Designing a minibinder against a ribonuclease P protein

A leucine stands out on one helix of this target, in a nonpolar stretch that lies between a cluster of glutamates and a lysine and arginine pair. That helix and a neighbouring strand and loop form our site on the ribonuclease P protein component from Polyangiaceae. All structures and outcomes here are computed, and none is measured.

Target sequence: MPRQTFTRAQRLRRRPDFLRVQEGGARVTTRHLLILIAPRPDDTTTRLGVVASRKVGCAVQRNRAKRLLREVFRRNVASFPRGVDVVVIVRPGVDELACAELEAEVQAVLPLVRKRASGKPNSSTQADPRNRSGDGRKGGP

Starting binder, a helical minibinder of 83 residues: PSPEELANDPEYRLRLRRLMAAGGAAMAVLASENPGKKDFEKKYNEAKARFDEVSKRAKKGDLAAFKELQRMVAFLIKLVLLQ

Here is the predicted structure of the unmutated complex.
């Protein structure tokens, strides 16, 4: 029985697909995440790719962050837009979040993610390229 | 329940952490979408300062502060939808 599972087919794997989403996708910036969304040309399913730079932490911390995001995506798949590729770039501090906190952060912005996945690309504000700043402010205690 | 009992209650602490995470995310969206607007910056700084103060009181089990935080986060999320 297919369910809202995070299957192999729901993973964004190819570098060109990551680049397409990162260069042309709509953007939503949260405290610990940069969420990029682009339509898929030929599929109604949604895929998730997670990027964790070494600024996030060691390999264990980065793999944990990816695991948490896949779990959050799996739990909320019905709330994500259909037929998109989603790239989530994690920012420093994400490793300190429990799954419930990360899920709350994602849920707070999902309506905007849906709006921008269906909106015209030209209307998005230029998101800052906050790719590696690391300003050390932790999420709220 | 007393403030001390709430501050040490694991369920209260989890709900508070979720609420603070949602508010932080909403504020981050609003800041990133409104760069350089002086009127927005003043209101944002006031809202952030109040959010931080109310969060500190809620961490100590102040239930009125927790309820105020709920209202603040709901308002912030509505503002995010207008972006």
């Amino acid at each position: 029985m297919p369910r809202q599972t995070f299957t192999r087919a729901q993973r964004l794997r190819r570098r060109p697909d990551f680049l397409r989403v990162q260069e042309g996708g709509a953007r939503v910036t949260t405290r610990h995440l940069l969420i990029l969304i682009a339509p898929r040309p030929d599929d109604t399913t949604t895929r998730l790719g997670v990027v964790a730079s070494r600024k996030v932490g060691c390999a264990v911390q980065r793999n944990r962050a990816k695991r948490l995001l896949r779990e959050v995506f799996r739990r909320n798949v019905a709330s994500f837009p259909r037929g998109v590729d989603v790239v989530v770039i994690v920012r420093p501090g994400v490793d300190e979040l429990a799954c419930a906190e990360l899920e709350a952060e994602v849920q707070a912005v999902l309506p905007l993610v849906r709006k921008r996945a269906s909106g015209k690309p030209n209307s998005s504000t230029q998101a800052d390229p906050r790719n590696r700043s690391g300003d050390g402010r932790k999420g709220g205690p | 329940p007393s403030p001390e009992e709430l501050a040490n209650d694991p369920e209260y602490r989890l709900r508070l952490r979720r609420l603070m995470a949602a508010g932080g995310a909403a504020m981050a969206v609003l800041a990133s979408e409104n760069p350089g607007k002086k009127d927005f910056e003043k209101k944002y700084n006031e809202a952030k300062a109040r959010f931080d103060e109310v969060s500190k009181r809620a961490k100590k089990g102040d239930l009125a502060a927790f309820k105020e935080l709920q209202r603040m986060v709901a308002f912030l999320i509505k503002l995010v939808l207008l972006q």

In the starting model, the binder's helix 2 runs across the site. Its R17 and A21 rest on target E101, while R18 reaches target A100, E103, A104 and Q107. Further along, binder A25, A28, V29 and S32 cover the region around target T29, T30 and R31, and binder E33 forms a salt bridge with target R116. Helix 4 brings binder I77, V80 and L81 against target A108, L112 and P111, respectively.

Every mutation is in the binder. Each mutant is made from, and compared with, the parent sequence, meaning the best design up to that point.

1. It seems that L82Q, placed in the parent sequence, is very unfavorable to predicted binding. L82, on helix 4, only grazes target K115, yet with glutamine there the model cannot place the binder reliably. So light a contact does not explain the loss, though leucine may help hold the end of the helix in shape.

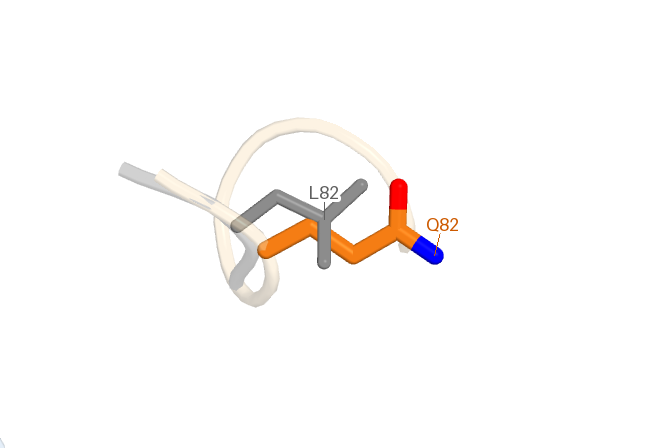
L82Q overlaid on the parent pose, with no target residue near enough to draw; close-ups show old side chains in gray, new ones in orange and target residues in blue. Throughout, dashed lines are the polar contacts of just the one model drawn; a bond that most other predictions lack is treated as absent in the text.

2. Following R17F and A25K, the binder is expected to bind much less tightly. In the parent, R17 lies on target E101 and A25 fits against target T30 and E105; the mutant has no dependable pose. Phenylalanine removes a positive charge beside a glutamate, and lysine puts a long chain where a methyl group sat. Either could be responsible.

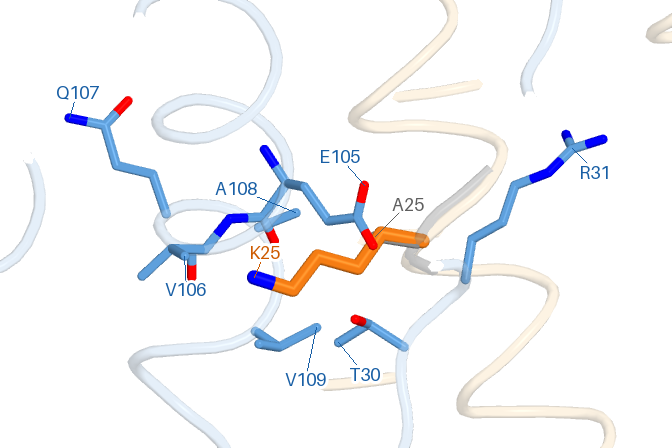
A25K overlaid on the parent pose, with target T30, R31 and E105 to V109.

3. For the A28S, Y44F mutant, predicted affinity is far lower than for the parent sequence. A28 packs against target T30 and R31, whereas Y44, on helix 3, has no lasting contact with the target. One mutation adds a hydroxyl at the interface and the other removes one elsewhere. The resulting pose is uncertain, and we cannot separate their effects.

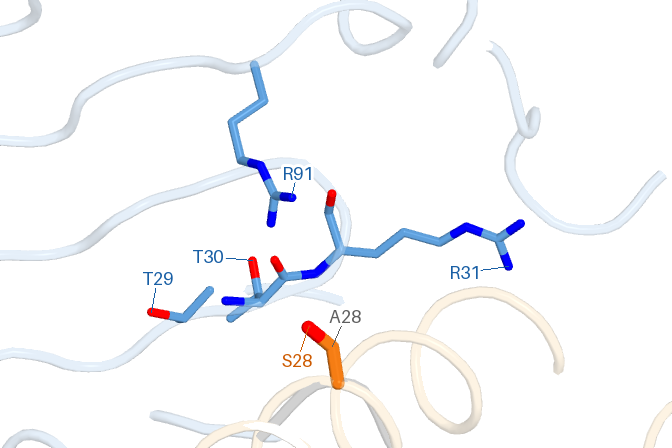
A28S overlaid on the parent pose, with target T29, T30, R31 and R91.

4. Benchmarked against the parent sequence, the A21G, A28G mutant ranks far lower for predicted binding. The two alanines touch target E101 and the T30–R31 loop, respectively, and without them no convincing complex emerges. Glycine offers no side chain for packing and makes a helix more flexible, so two in helix 2 could cost both contact and rigidity.

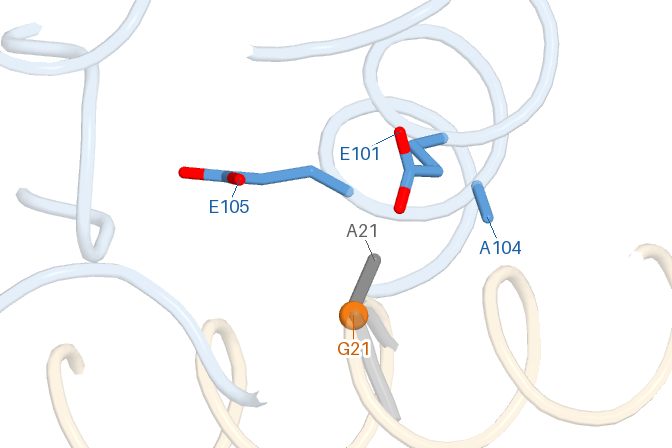
A21G overlaid on the parent pose, with target E101, A104 and E105.

5. Computed binding strength for the A26L, A28G mutant is much higher than for the parent sequence. A26 has no steady target contact, but L26 reaches target A108. G28 now only brushes target T29 and R31, and binder L81 gains packing on target L112. Leucine plausibly fills space above the small A108 side chain, although neither mutation is tested alone. Since A28G also appears in mutant 4, it is evidently tolerable in at least one setting. Both mutations enter the parent sequence.

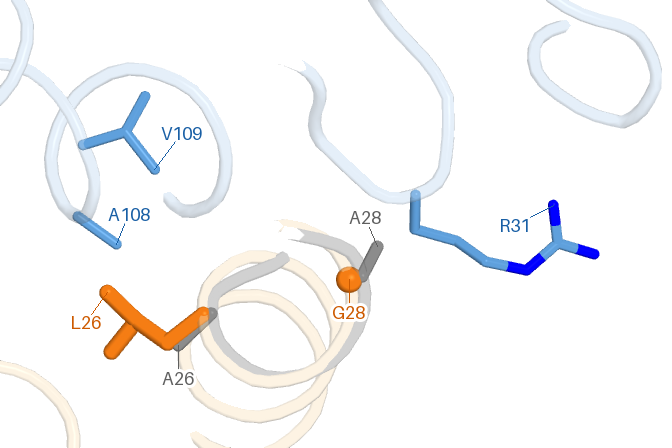
A26L and A28G, with the old binder overlaid on the new pose, beside target R31, A108 and V109.

6. A note on A21M with A22E: predicted binding goes down sharply. A21 sits against target E101, and A22 lightly touches target A104 and A108; once both are replaced, the model settles on no clear arrangement. Methionine may be too large for the gap, or glutamate may be a poor neighbour for alanines on an acidic stretch of helix.

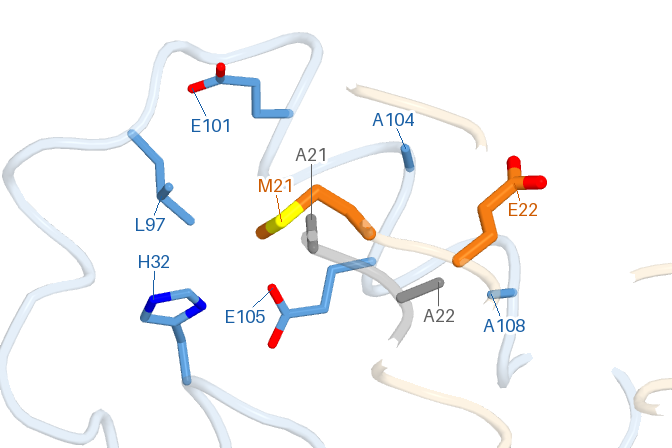
A21M and A22E, with target residues including E101, A104, E105 and A108.

7. It seems that adding R17L and V80I to the parent sequence is unfavorable to predicted binding. L17 packs on target A100 and E101 but cannot keep the salt bridge that R17 makes to E101 in this parent. Binder R18 also loses its hydrogen bond to the target A100 backbone. I80 packs on target L112 as valine does, so the lost charge pair is the likelier cause, though it is not isolated.

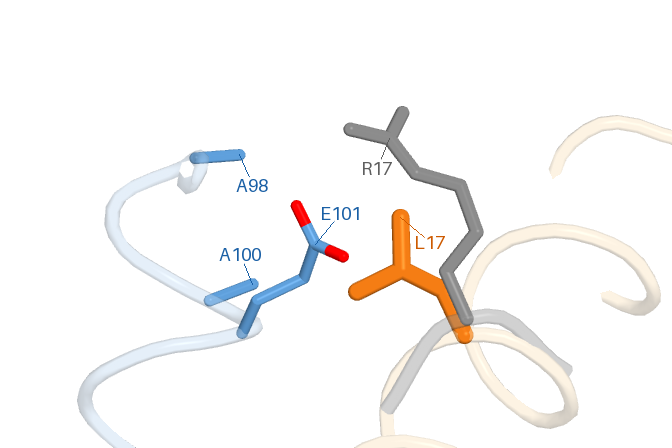
R17L, with target A98, A100 and E101.

8. Following K59E, the binder is predicted to hold the target far less tightly. Neither lysine nor glutamate at this helix 3 position makes a steady target contact, so the contacts offer no explanation. Reversing the charge might disturb the binder's own fold or its overall electrostatics.

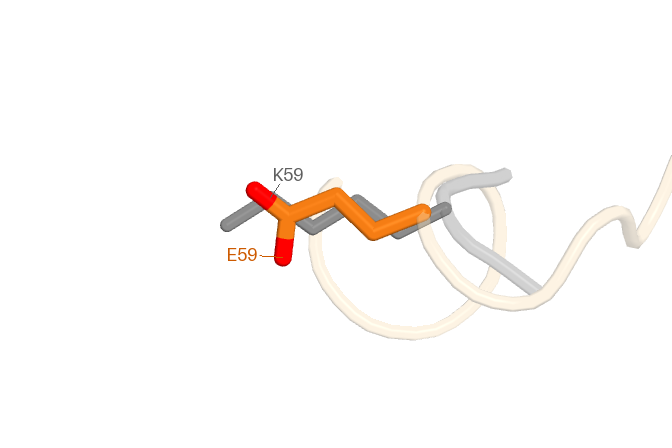
K59E, with no target residue near enough to draw.

9. Mutant A31G has a much lower computed affinity than the parent sequence. Position 31 of the binder makes no consistent target contact before or after. One possible reason for the loss is that another glycine, about a turn from G28, loosens the part of helix 2 that presents V29, S32 and E33.

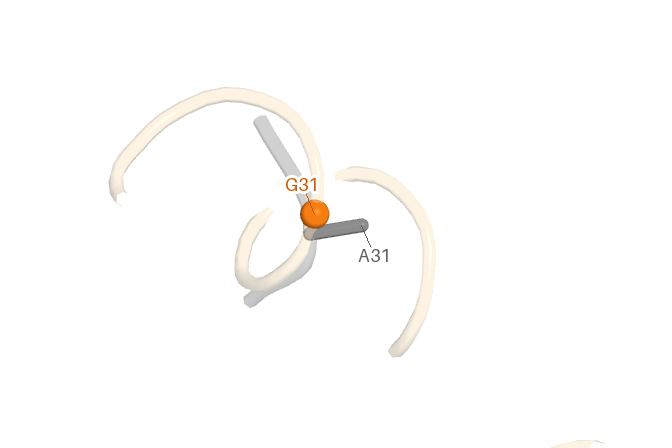
A31G, with no target residue close enough to appear.

10. Set against the parent sequence, the A21G mutant ranks far lower in predicted binding. Removing the methyl group that rests on target E101 is enough to leave the pose unresolved. This mutation now stands alone, so it could also account for mutant 4. Alanine probably supplies both a close fit and helix stability here.

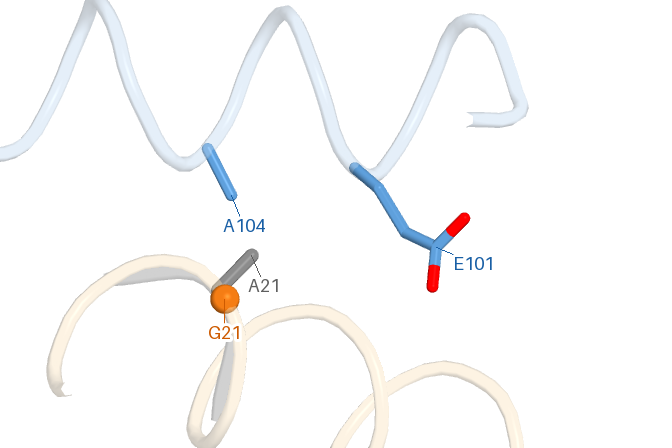
A21G overlaid on the parent pose, with target E101 and A104.

11. Binding strength for the V80M, Q83Y mutant is modelled as far below that of the parent sequence. V80 packs on target L112, and the terminal Q83 just reaches target K115. Both replacements are larger and may crowd this end of the site, but without a trustworthy pose we cannot tell which matters.

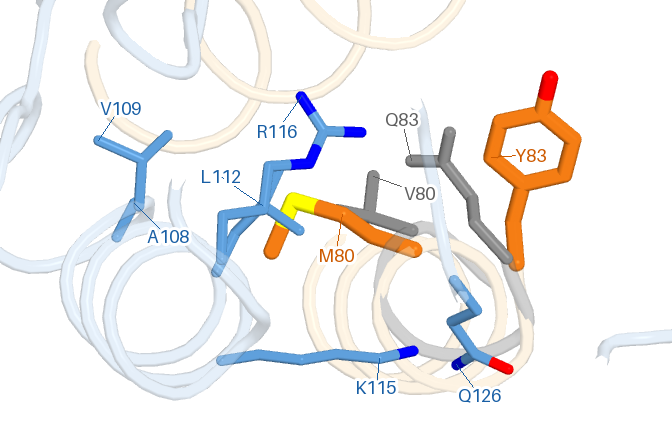
V80M and Q83Y, with target residues including L112, K115 and R116.

12. With L81A and Q83E, predicted binding drops steeply. L81 covers target P111 and L112 while its backbone hydrogen-bonds to target K115, which Q83 only skims. The mutant has no well-defined placement. Alanine gives up much nonpolar surface, a plausible cause, and any attraction between E83 and K115 is not enough to rescue the pair.

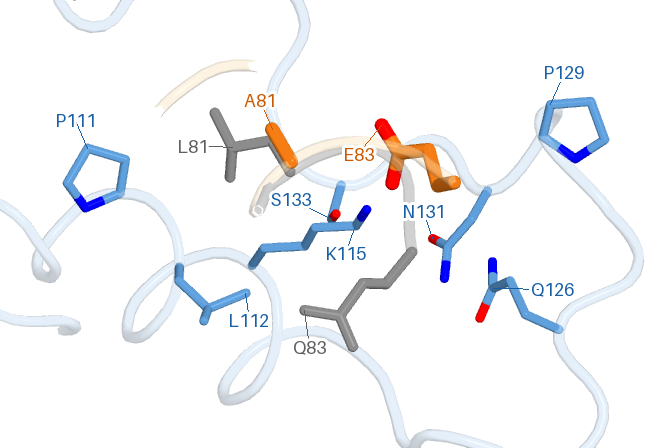
L81A and Q83E overlaid on the parent pose, with target residues including P111, L112 and K115.

13. It seems that R17K with A25K is strongly unfavorable to binding in the model. The binder adopts a different pose: K17 has no steady contact where R17 paired with target E101, and K25 lies on target L34 and I89 instead of E105. A25K is shared with mutant 2, which suggests, without proving, that lysine does not fit the original space.

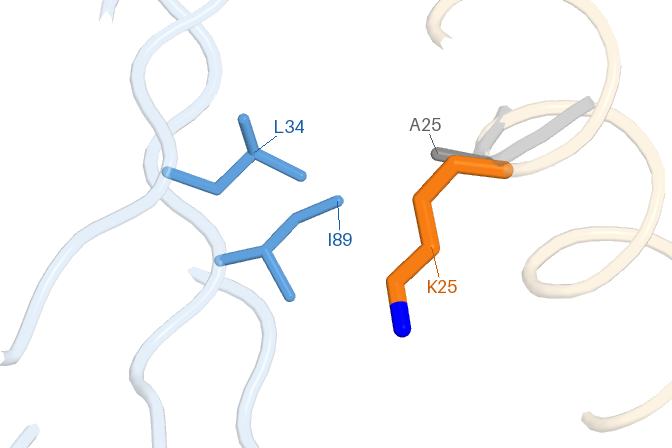
A25K, with the old binder overlaid on the new pose, beside target L34 and I89.

14. Following R18H and L82F, the binder is expected to bind far more weakly. R18 packs on target A100 and A104, forms a salt bridge with E103, and hydrogen-bonds to Q107 and the A100 backbone. L82 merely grazes target K115. Histidine is shorter than arginine and mostly uncharged, but position 82 is already sensitive in mutant 1, so either mutation could explain why no firm pose appears.

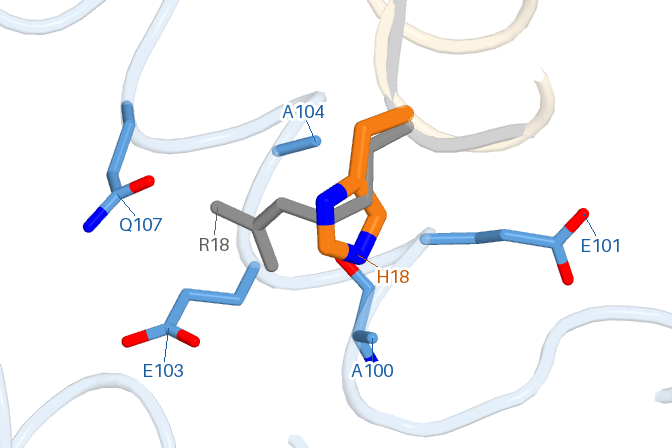
R18H overlaid on the parent pose, with target A100, E101, E103, A104 and Q107.

15. For mutant I77Q, predicted affinity is higher than for the parent sequence. In this parent, I77 makes only faint contact with target A108, and Q77 does the same, so the contacts do not account for the gain. A polar side chain may simply suit a position at the interface edge. I77Q is carried forward.

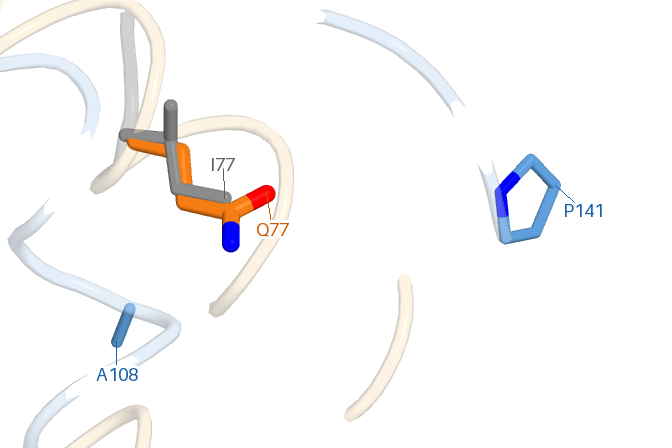
I77Q, with target A108 and P141.

16. Compared with the parent sequence, the A21E, A25R mutant ranks much lower for computed binding. The alanines pack on target E101 and E105, respectively, and the mutant cannot be docked with any certainty. E21 would bring like charges together. R25 might seem a natural partner for E105, but there may be too little room, as suspected for lysine.

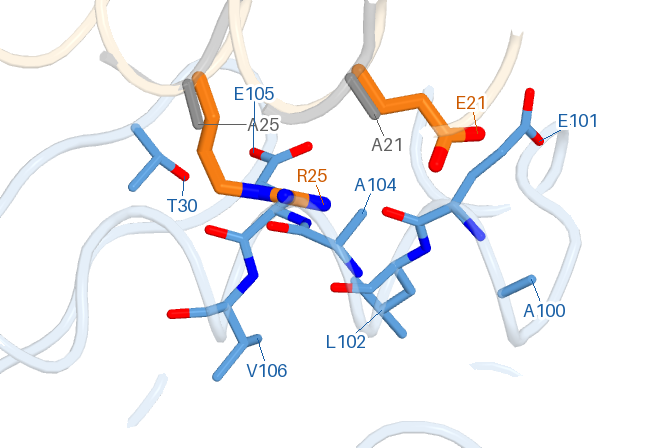
A21E and A25R overlaid on the parent pose, with target residues including T30, E101 and E105.

17. Predicted binding strength for the V80L mutant is about level with the parent sequence. Valine's packing on target L112 gives way to light touches on L112 and K115, while binder Q77 gains a hydrogen bond to the target A108 backbone. These changes may offset each other. The parent keeps V80.

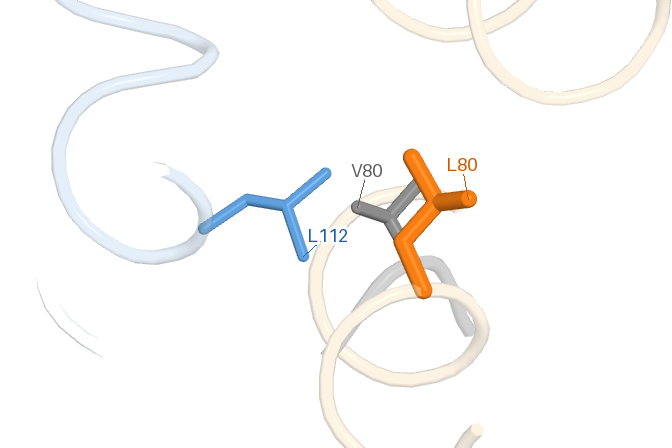
V80L, with target L112.

18. A note on R18K: predicted binding stays roughly where it is. Lysine still packs on target A104, but loses arginine's salt bridge to E103 and its contacts with A100 and Q107. That network is therefore less necessary than it looks, and a long, positive side chain near the glutamates may suffice. R18 stays in the parent.

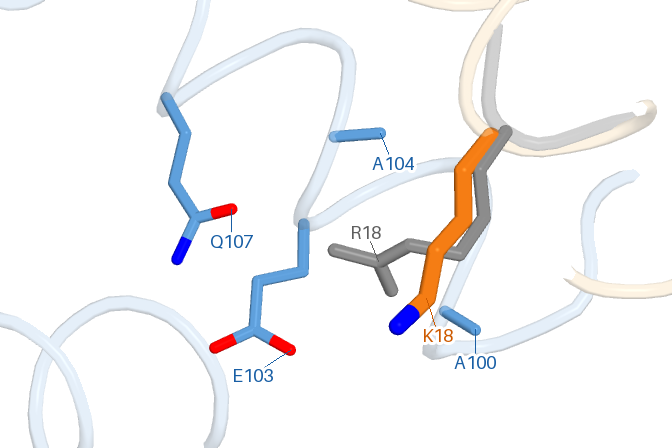
R18K, with target A100, E103, A104 and Q107.

19. It seems that E33D with Q77D is highly unfavorable to predicted binding. E33 forms a salt bridge with target R116, and Q77 sits lightly by target A108; the mutant's position on the target is left in doubt. The shorter D33 may not reach R116, and aspartate favors helices less than either original residue. Neither mutation is isolated.

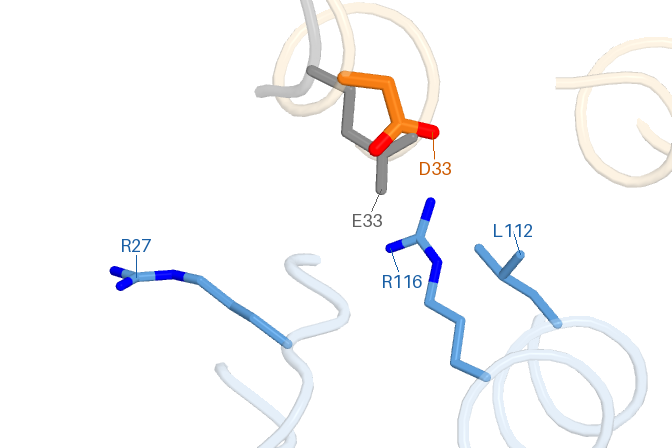
E33D overlaid on the parent pose, with target R27, L112 and R116.

The best design overall is mutant 15, which carries A26L, A28G and I77Q. Its predicted binding is far better than that of the starting binder, and its interface is modelled with confidence.

Final sequence: PSPEELANDPEYRLRLRRLMAAGGALMGVLASENPGKKDFEKKYNEAKARFDEVSKRAKKGDLAAFKELQRMVAFLQKLVLLQ

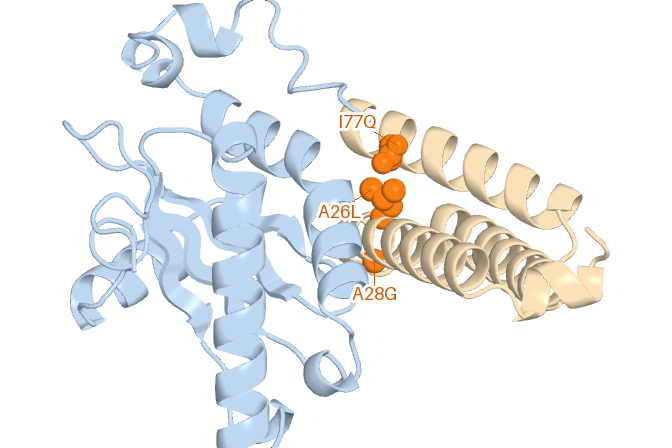
The final complex, with the target in pale blue, the binder in pale orange and the side chains that differ from the start as orange spheres.

What does this target want from a binder? The predictions favor nonpolar cover for the middle of the target helix: binder L26 on A108, V29 and V80 on L112, and L81 on P111 and L112. Leucine serves about as well as valine at binder position 80, and glutamine is preferred to isoleucine at 77. At the neighbouring strand, binder V29 makes a backbone hydrogen bond with target T29, and S32 packs against it.

On either side, the predictions favor complementary charges: binder R17 for target E101, arginine or lysine at binder position 18 near target E103 and A104, and binder E33 for target R116. They also favor alanine at binder positions 21 and 25, facing target E101 and E105. Every mutant with a longer side chain at either position fares much worse, though always with a second mutation present.

The clearest changes to avoid are A21G, A31G, K59E and L82Q, each of which greatly weakens predicted binding on its own. Apart from A21G, they fall at positions with little or no target contact, so the predictions appear to favor preserving the helices that support the interface as well as the residues that form it.